The target was a bacterial nucleotidyltransferase domain-containing protein: MKTCIVPLFTELISIAMKTVGLAEPLRDALAPLAAKITAAFAYGSVAKRSDTAISNIDLMVISDSVIYADVYAALEPVSSRLGRTVNPTVYRRQQLARRVKKGAAFTTRVLQQPKIWLIGSEDVLPA

The starting binder was a nanobody, numbered sequentially along its chain: QVQLQESGGGLVQPGGSLRLSCAASGTFLDLGTVGWYRQAPGKERELVASIDRFGDTEYAESVEGRFTISRDNVKNTLYLQMNSLKPEDTAMYYCRDDNYNSWGQGTQVTVSS

Here is the predicted structure of the unmutated complex.
């Protein structure tokens, strides 16, 4: 939770700039894998703009060929540079679709919340 | 290096129960999706059950209500409780870790009278 209410306009701009600033280095780190990634986005406190400078950065990655090990290796340098842990979760497209179809509570909740898009967009996610 | 070691297979009569275990090293089973697959002679390997990082589970229709997947993060072990076993459940059962594209060697389950 944010610890203060500041002048509305300045604080909202600062939060937006911090959010945008995180997207570029993360997107750059994933660039070598981007052709094999269907979708990648940050979620959780960073995407809700409720994070602190030391909060973990939660990513969801959807790919039929890229695995956790690949993503972790690609993100390690940026995680070190930011001083923040980046936690990827990787699903194959059909794995995610099946969980959404059956109403999986946690996965569905993540997909219905704000996202900072790195690769792809909302239209590639299952309905 | 990731190693997955299945155990708990065997011969059982129809209606019986077995519990499969998969002990992991070189990875943590709660990093992502892990699961059990099976392959009967002459058939393709199929998903039996999986559990994702968030604890959400999925089951093949043929086993729903009879099998239960679980994960013990302290022991770094994946389980499959198999109840009300049928001859159709006869197969080699494999543990899989999606995070490192790793498979165990398999454990045989045979359901026969």
């Amino acid at each position: 939770m944010k610890t203060c209410i500041v002048p509305l306009f300045t604080e909202l701009i600062s939060i937006a700039m911090k959010t945008v600033g995180l997207a570029e280095p993360l997107r750059d780190a994933l660039a070598p894998l981007a052709a094999k990634i269907t979708a990648a986005f940050a979620y959780g406190s960073v995407a809700k703009r409720s994070d602190t400078a030391i909060s973990n950065i939660d990513l969801m990655v959807i790919s039929d060929s890229v695995i956790y090990a690949d993503v972790y290796a690609a993100l390690e340098p940026v995680s070190s540079r930011l001083g923040r842990t980046v936690n990827p979760t990787v699903y194959r497209r059909q794995q995610l679709a099946r969980r959404v179809k059956k109403g999986a509570a946690f996965t569905t909740r993540v997909l219905q919340q704000p996202k900072i898009w790195l690769i792809g967009s909302e239209d590639v996610l299952p309905a | 290096q990731v190693q997955l070691q299945e155990s708990g297979g065997g011969l059982v009569q129809p209606g019986g129960s077995l519990r499969l275990s998969c002990a992991a090293s070189g990875t943590f089973l709660d990093l992502g999706t892990v699961g059990w697959y099976r392959q009967a002679p002459g058939k393709e390997r199929e998903l039996v059950a999986s559990i994702d990082r968030f604890g959400d589970t999925e089951y093949a229709e043929s086993v729903e209500g009879r099998f239960t997947i679980s994960r013990d993060n302290v022991k770094n072990t994946l389980y499959l409780q198999m109840n009300s076993l049928k001859p159709e459940d006869t197969a080699m059962y494999y543990c899989r870790d999606d995070n490192y594209n790793s498979w165990g060697q398999g454990t045989q389950v045979t359901v026969s009278s």

Every structure and binding outcome described here came from computational prediction, and none was measured.

Against the target, N101H made for a far worse predicted binder than the starting design, which remained the parent. N101, in the binder's CDR3, had only grazed target I67. The histidine variant could not be placed reliably on the target, so the contacts left this large effect unexplained.

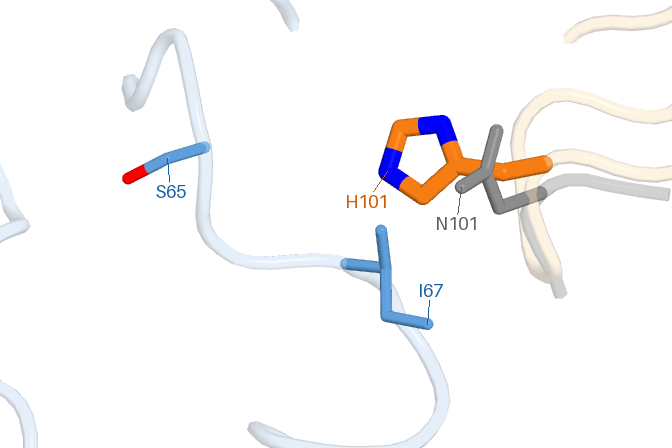
N101H beside target S65 and I67, with the old side chain in gray, the new one in orange and target residues in blue. Each close-up shows one of several predicted models, with close polar atoms joined by dashes; the description keeps to bonds found in a majority of the models.

Due to D98L, the modelled interaction was severely undermined. D98 in CDR3 had formed a salt bridge with target R92 and a hydrogen bond to target Q95. A leucine side chain can provide neither, which probably explains why no reliable binding arrangement emerged.

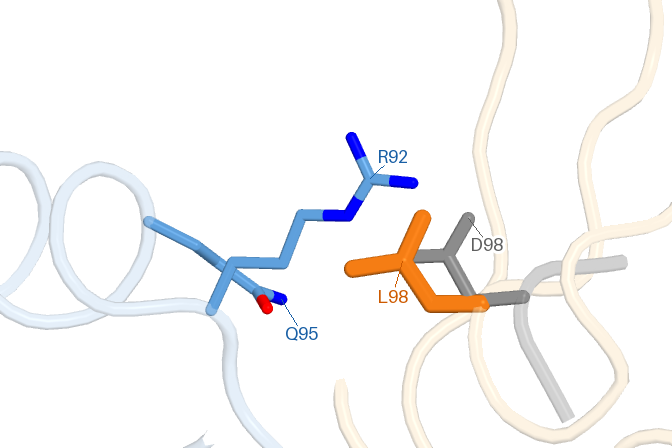
D98L with target R92 and Q95.

With S50D applied, binding was predicted to be enhanced, and this variant became the parent. The CDR2 serine had hydrogen-bonded to target R99, whereas aspartate formed a salt bridge with it, a plausible source of the gain. Binder D56 also acquired a backbone hydrogen bond to R99, although binder Y100 lost its packing against target Y68.

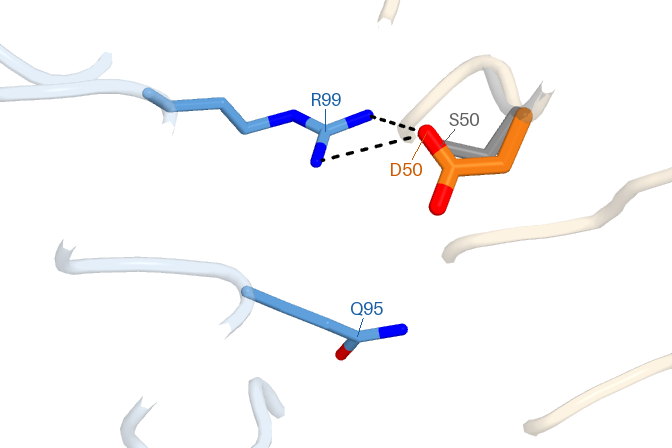
S50D with target Q95 and R99.

The next mutation was E58D, and computed affinity improved. In the parent, this CDR2 glutamate had simply rested against target R98. The shorter aspartate kept that contact and added a salt bridge, suggesting that it held the same charge in a more useful place. It was carried forward with S50D.

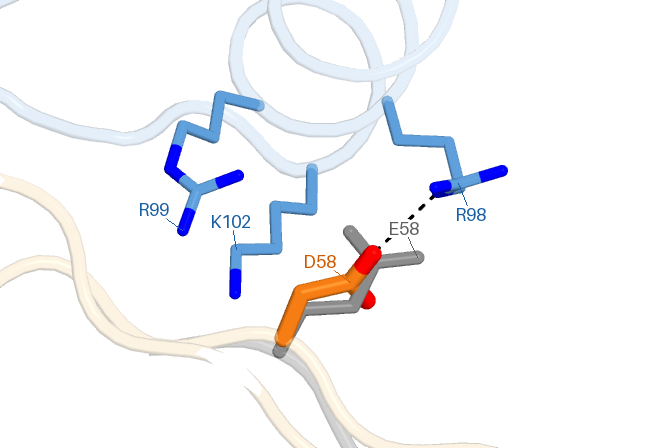
E58D with target R98, R99 and K102.

Once D50N+N101I was introduced, the predicted interaction was greatly weakened. Neutral N50 reduced the salt bridge with target R99 to a hydrogen bond, while I101 lay against target I67 as asparagine had. Among other shifts, binder D58 gained salt bridges to target R99 and K102, and framework Y37 lost its hydrogen bond to target R92. The missing charge at position 50 may have mattered, but the two mutations were not separated.

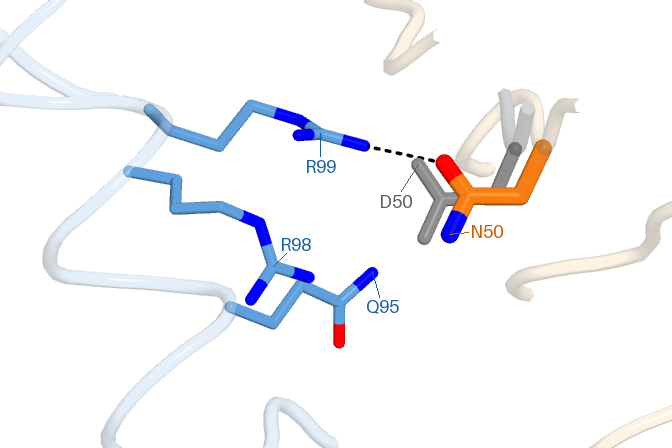
D50N with target Q95, R98 and R99.

As a variant of the parent, L31I was predicted to be about equally effective, and it was not retained. Both isomers packed against target Y68 from CDR1, so this hydrophobic contact appeared to tolerate a change in branching.

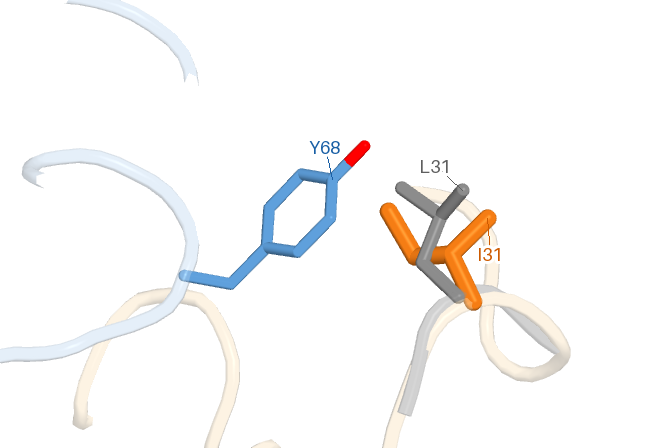
L31I beside target Y68.

T33D made for a much poorer binder in the model. The CDR1 threonine had packed against target Q95, and aspartate hydrogen-bonded to it instead. Binder D52 lost its packing against target Y91 and R99, and binder Y37 its bond to target R92. Another carboxylate near the acidic CDR2 may have unsettled these contacts, outweighing a new salt bridge from binder D58 to target K102.

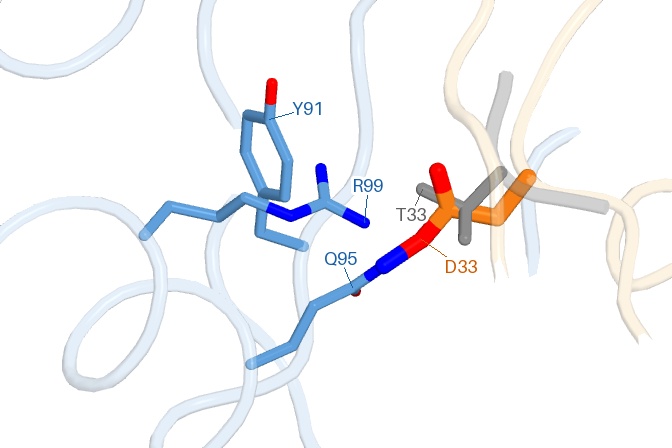
T33D with target Y91, Q95 and R99.

Owing to D52E, the computed interaction was weakened. In CDR2, glutamate preserved the hydrogen bond to target Y91 and the packing against Y91 and R99, but lost the salt bridge to R99. The extra methylene probably misplaced the charge, and new salt bridges from binder D56 to target R99 and K102 did not compensate.

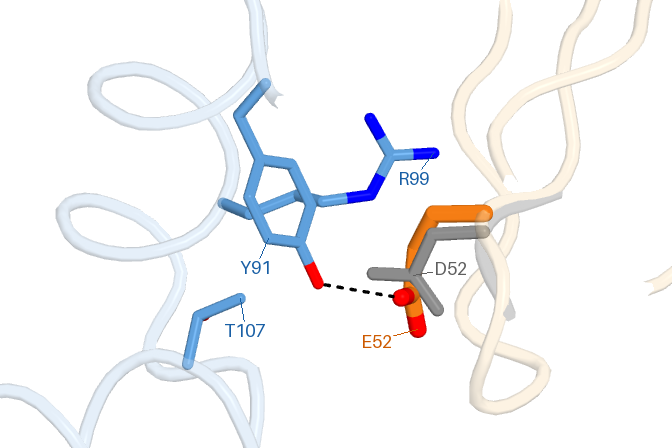
D52E with target Y91, R99 and T107.

With N101Y in place, predicted binding was reduced. Tyrosine lay against target I67 just as asparagine had, and binder D58 gained a salt bridge to target K102. These contacts did not account for the decline, although the ring may have been too bulky for the site.

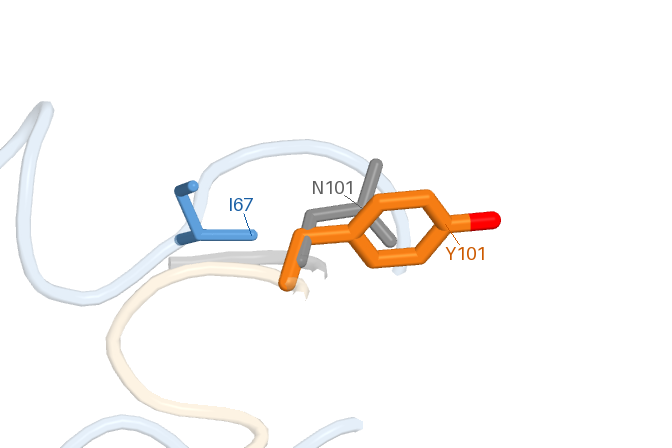
N101Y beside target I67.

D56T followed, and expected affinity was roughly maintained, leaving the parent unchanged. Threonine kept this CDR2 position's backbone hydrogen bond to target R99 and its contact with target A104, and added packing against R99. In this parent, a small neutral side chain apparently served as well as the acid.

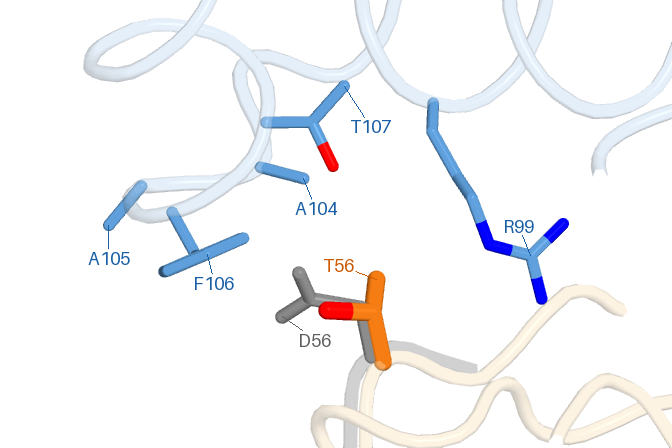
D56T with target R99 and A104 through T107.

Once T57W+Y100W was made, the modelled interaction stayed about as strong as the parent's, and neither mutation was kept. W57 in CDR2 replaced a backbone hydrogen bond to target K102 with packing, while W100 in CDR3 reached target Y68 as well as A69. Binder D50 gained a hydrogen bond to target Q95, but binder L31, T33 and N101 lost their packing contacts, so gains and losses may have cancelled.

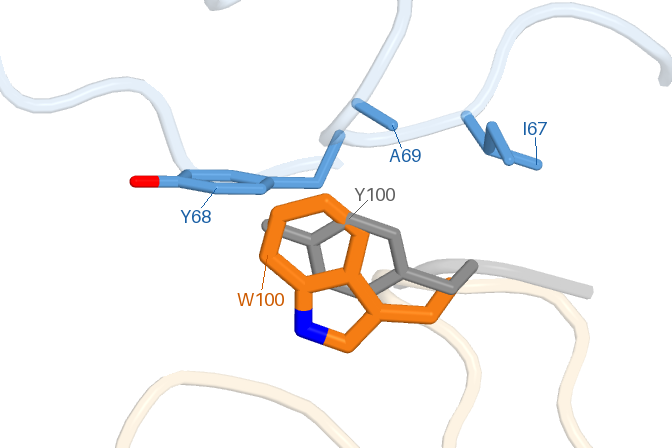
Y100W with target I67, Y68 and A69.

Relative to the parent, N101R was a weaker predicted binder. Arginine retained the contact with target I67 and hydrogen-bonded to the backbone of target S65, but binder Y37 lost its bond to target R92. Together with the histidine and tyrosine results, this suggested that larger side chains suited position 101 poorly, even when they added a bond.

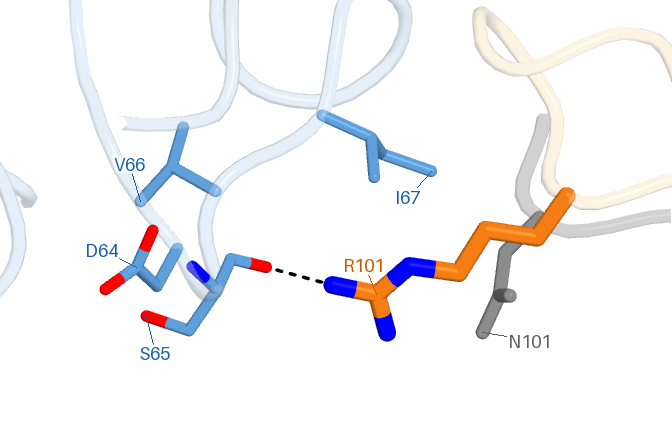
N101R with target D64, S65, V66 and I67.

Against the target, T33I+F54P made for a better predicted binder, which became the parent. I33 extended the CDR1 contact from target Q95 to Y91, whose ring offers a suitable surface for a hydrophobic side chain. In CDR2, P54 stayed against target F106 but gave up phenylalanine's contact with target T89, and binder D58 gained a salt bridge to target K102. Neither mutation was tested alone, so the credit belonged to the pair.

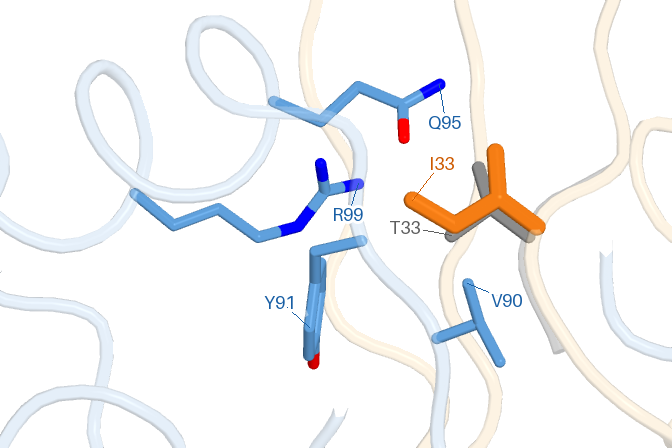
T33I with target V90, Y91, Q95 and R99.

Due to D50L+D52S, the predicted interaction was badly undermined. Both aspartates had formed salt bridges with target R99, and D52 had also hydrogen-bonded to target Y91. No dependable complex was obtained without them, consistent with R99 needing acidic partners, although the share of each mutation was unknown.

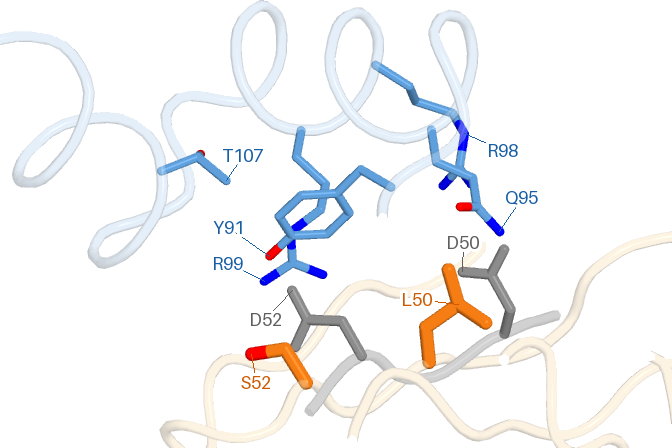
D50L+D52S with target Y91, Q95, R98 and R99.

With N99G applied, computed binding was essentially maintained, and the parent was kept. Glycine removed the CDR3 side chain that had rested on target Y68, but its backbone hydrogen-bonded to the backbones of both Y68 and A69. Binder Y100 gained contact with Y68, while binder R53 and N101 lost theirs with target T89 and I67, respectively. Main-chain pairing may have made this side chain dispensable.

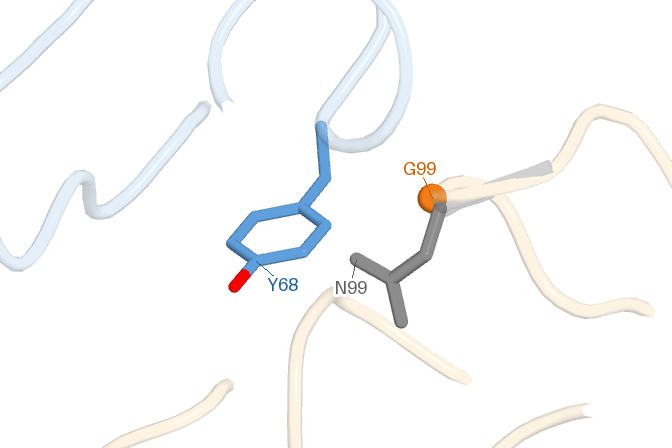
N99G beside target Y68.

For D56M+N99W, predicted affinity worsened. In the current parent, D56 formed salt bridges with target R99 and K102 and packed against R99 and A104, whereas methionine kept only the backbone bond to R99. W99 added packing against target A69 and Y72, and among several other shifts, binder L31 lost contact with target Y68. The lost salt bridges were a plausible cause, but this variant could not isolate them.

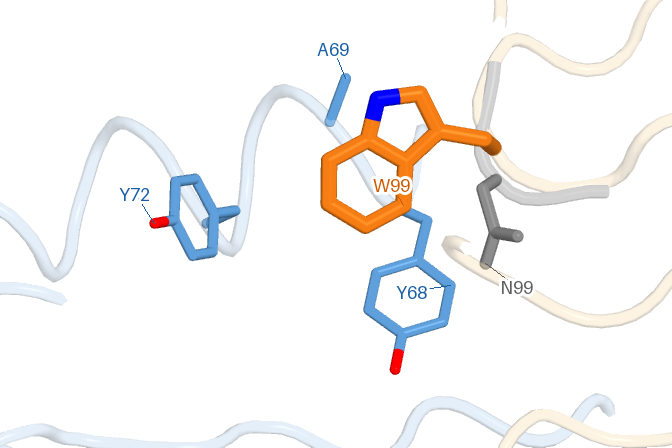
N99W with target Y68, A69 and Y72.

Once N101D was made, the modelled interaction was preserved at about the level of the parent, which stayed in place. Aspartate, nearly identical to asparagine in shape, made the same contact with target I67. Its tolerance supported the inference that this position preferred a small polar residue.

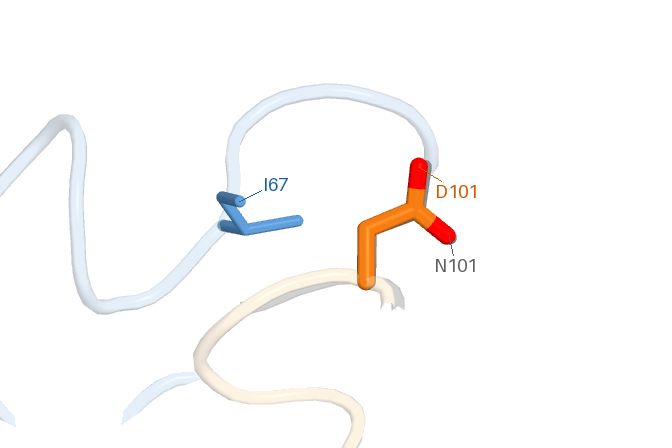
N101D beside target I67.

As a variant of the parent, I33W was predicted to bind far more weakly. Tryptophan still touched target Q95 but no longer Y91, and hydrogen bonds from binder Y37, R53 and D98 to target R92, T89 and Q95, respectively, disappeared. The indole was probably too large, displacing neighbouring parts of the interface.

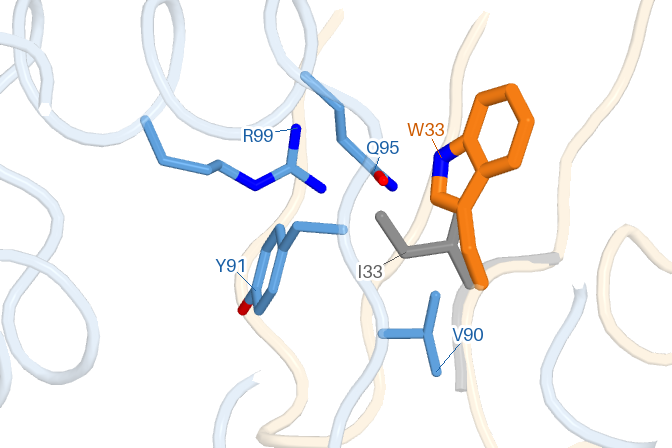
I33W with target V90, Y91, Q95 and R99.

D56M alone made for a worse predicted binder. Methionine retained the backbone bond to target R99 and contact with target A104, but lost the packing against R99 and the salt bridges to R99 and K102. It therefore sufficed to cause a decline without N99W. Charge may not have been the whole explanation, since threonine had been tolerated, albeit in an earlier parent where D56 lacked those bridges.

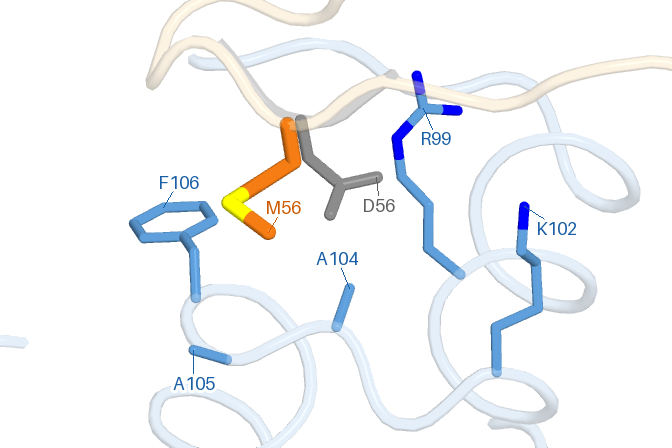
D56M with target R99, K102 and A104.

The best design carried T33I+S50D+F54P+E58D and was predicted to bind far better than the starting nanobody: QVQLQESGGGLVQPGGSLRLSCAASGTFLDLGIVGWYRQAPGKERELVADIDRPGDTDYAESVEGRFTISRDNVKNTLYLQMNSLKPEDTAMYYCRDDNYNSWGQGTQVTVSS

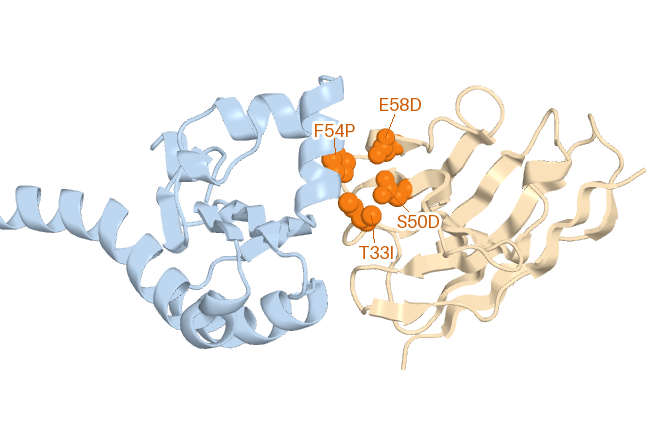
The final complex, with the target in pale blue, the binder in pale orange and side chains that differ from the start as orange spheres.

Overall, the predictions favored an acidic CDR2 facing the basic target residues R98, R99 and K102. In the best design, binder D50, D52 and D56 converged on R99, D58 paired with R98, and both D56 and D58 reached K102. Length appeared to matter alongside charge, since aspartate outperformed glutamate at positions 52 and 58. The models also favored keeping D98 in CDR3, opposite target R92 and Q95. Hydrogen bonds from binder Y37 to target R92 and from binder R53 to target P88 and T89 accompanied these charge pairs, although neither position was varied.

Around this polar network, the predictions favored modest hydrophobic side chains: isoleucine at binder position 33 against target Y91 and Q95, together with proline at 54 against target F106, and leucine or isoleucine at 31 against target Y68. Along target I67 to A69, binder position 99 could rely on backbone pairing, while 101 did best with asparagine or aspartate. The changes to avoid were stripping the acids from positions 50 and 52, leucine at 98, methionine at 56, aspartate or tryptophan at 33, and larger side chains at 101. Added contacts often failed to improve predicted binding when established ones were lost in exchange.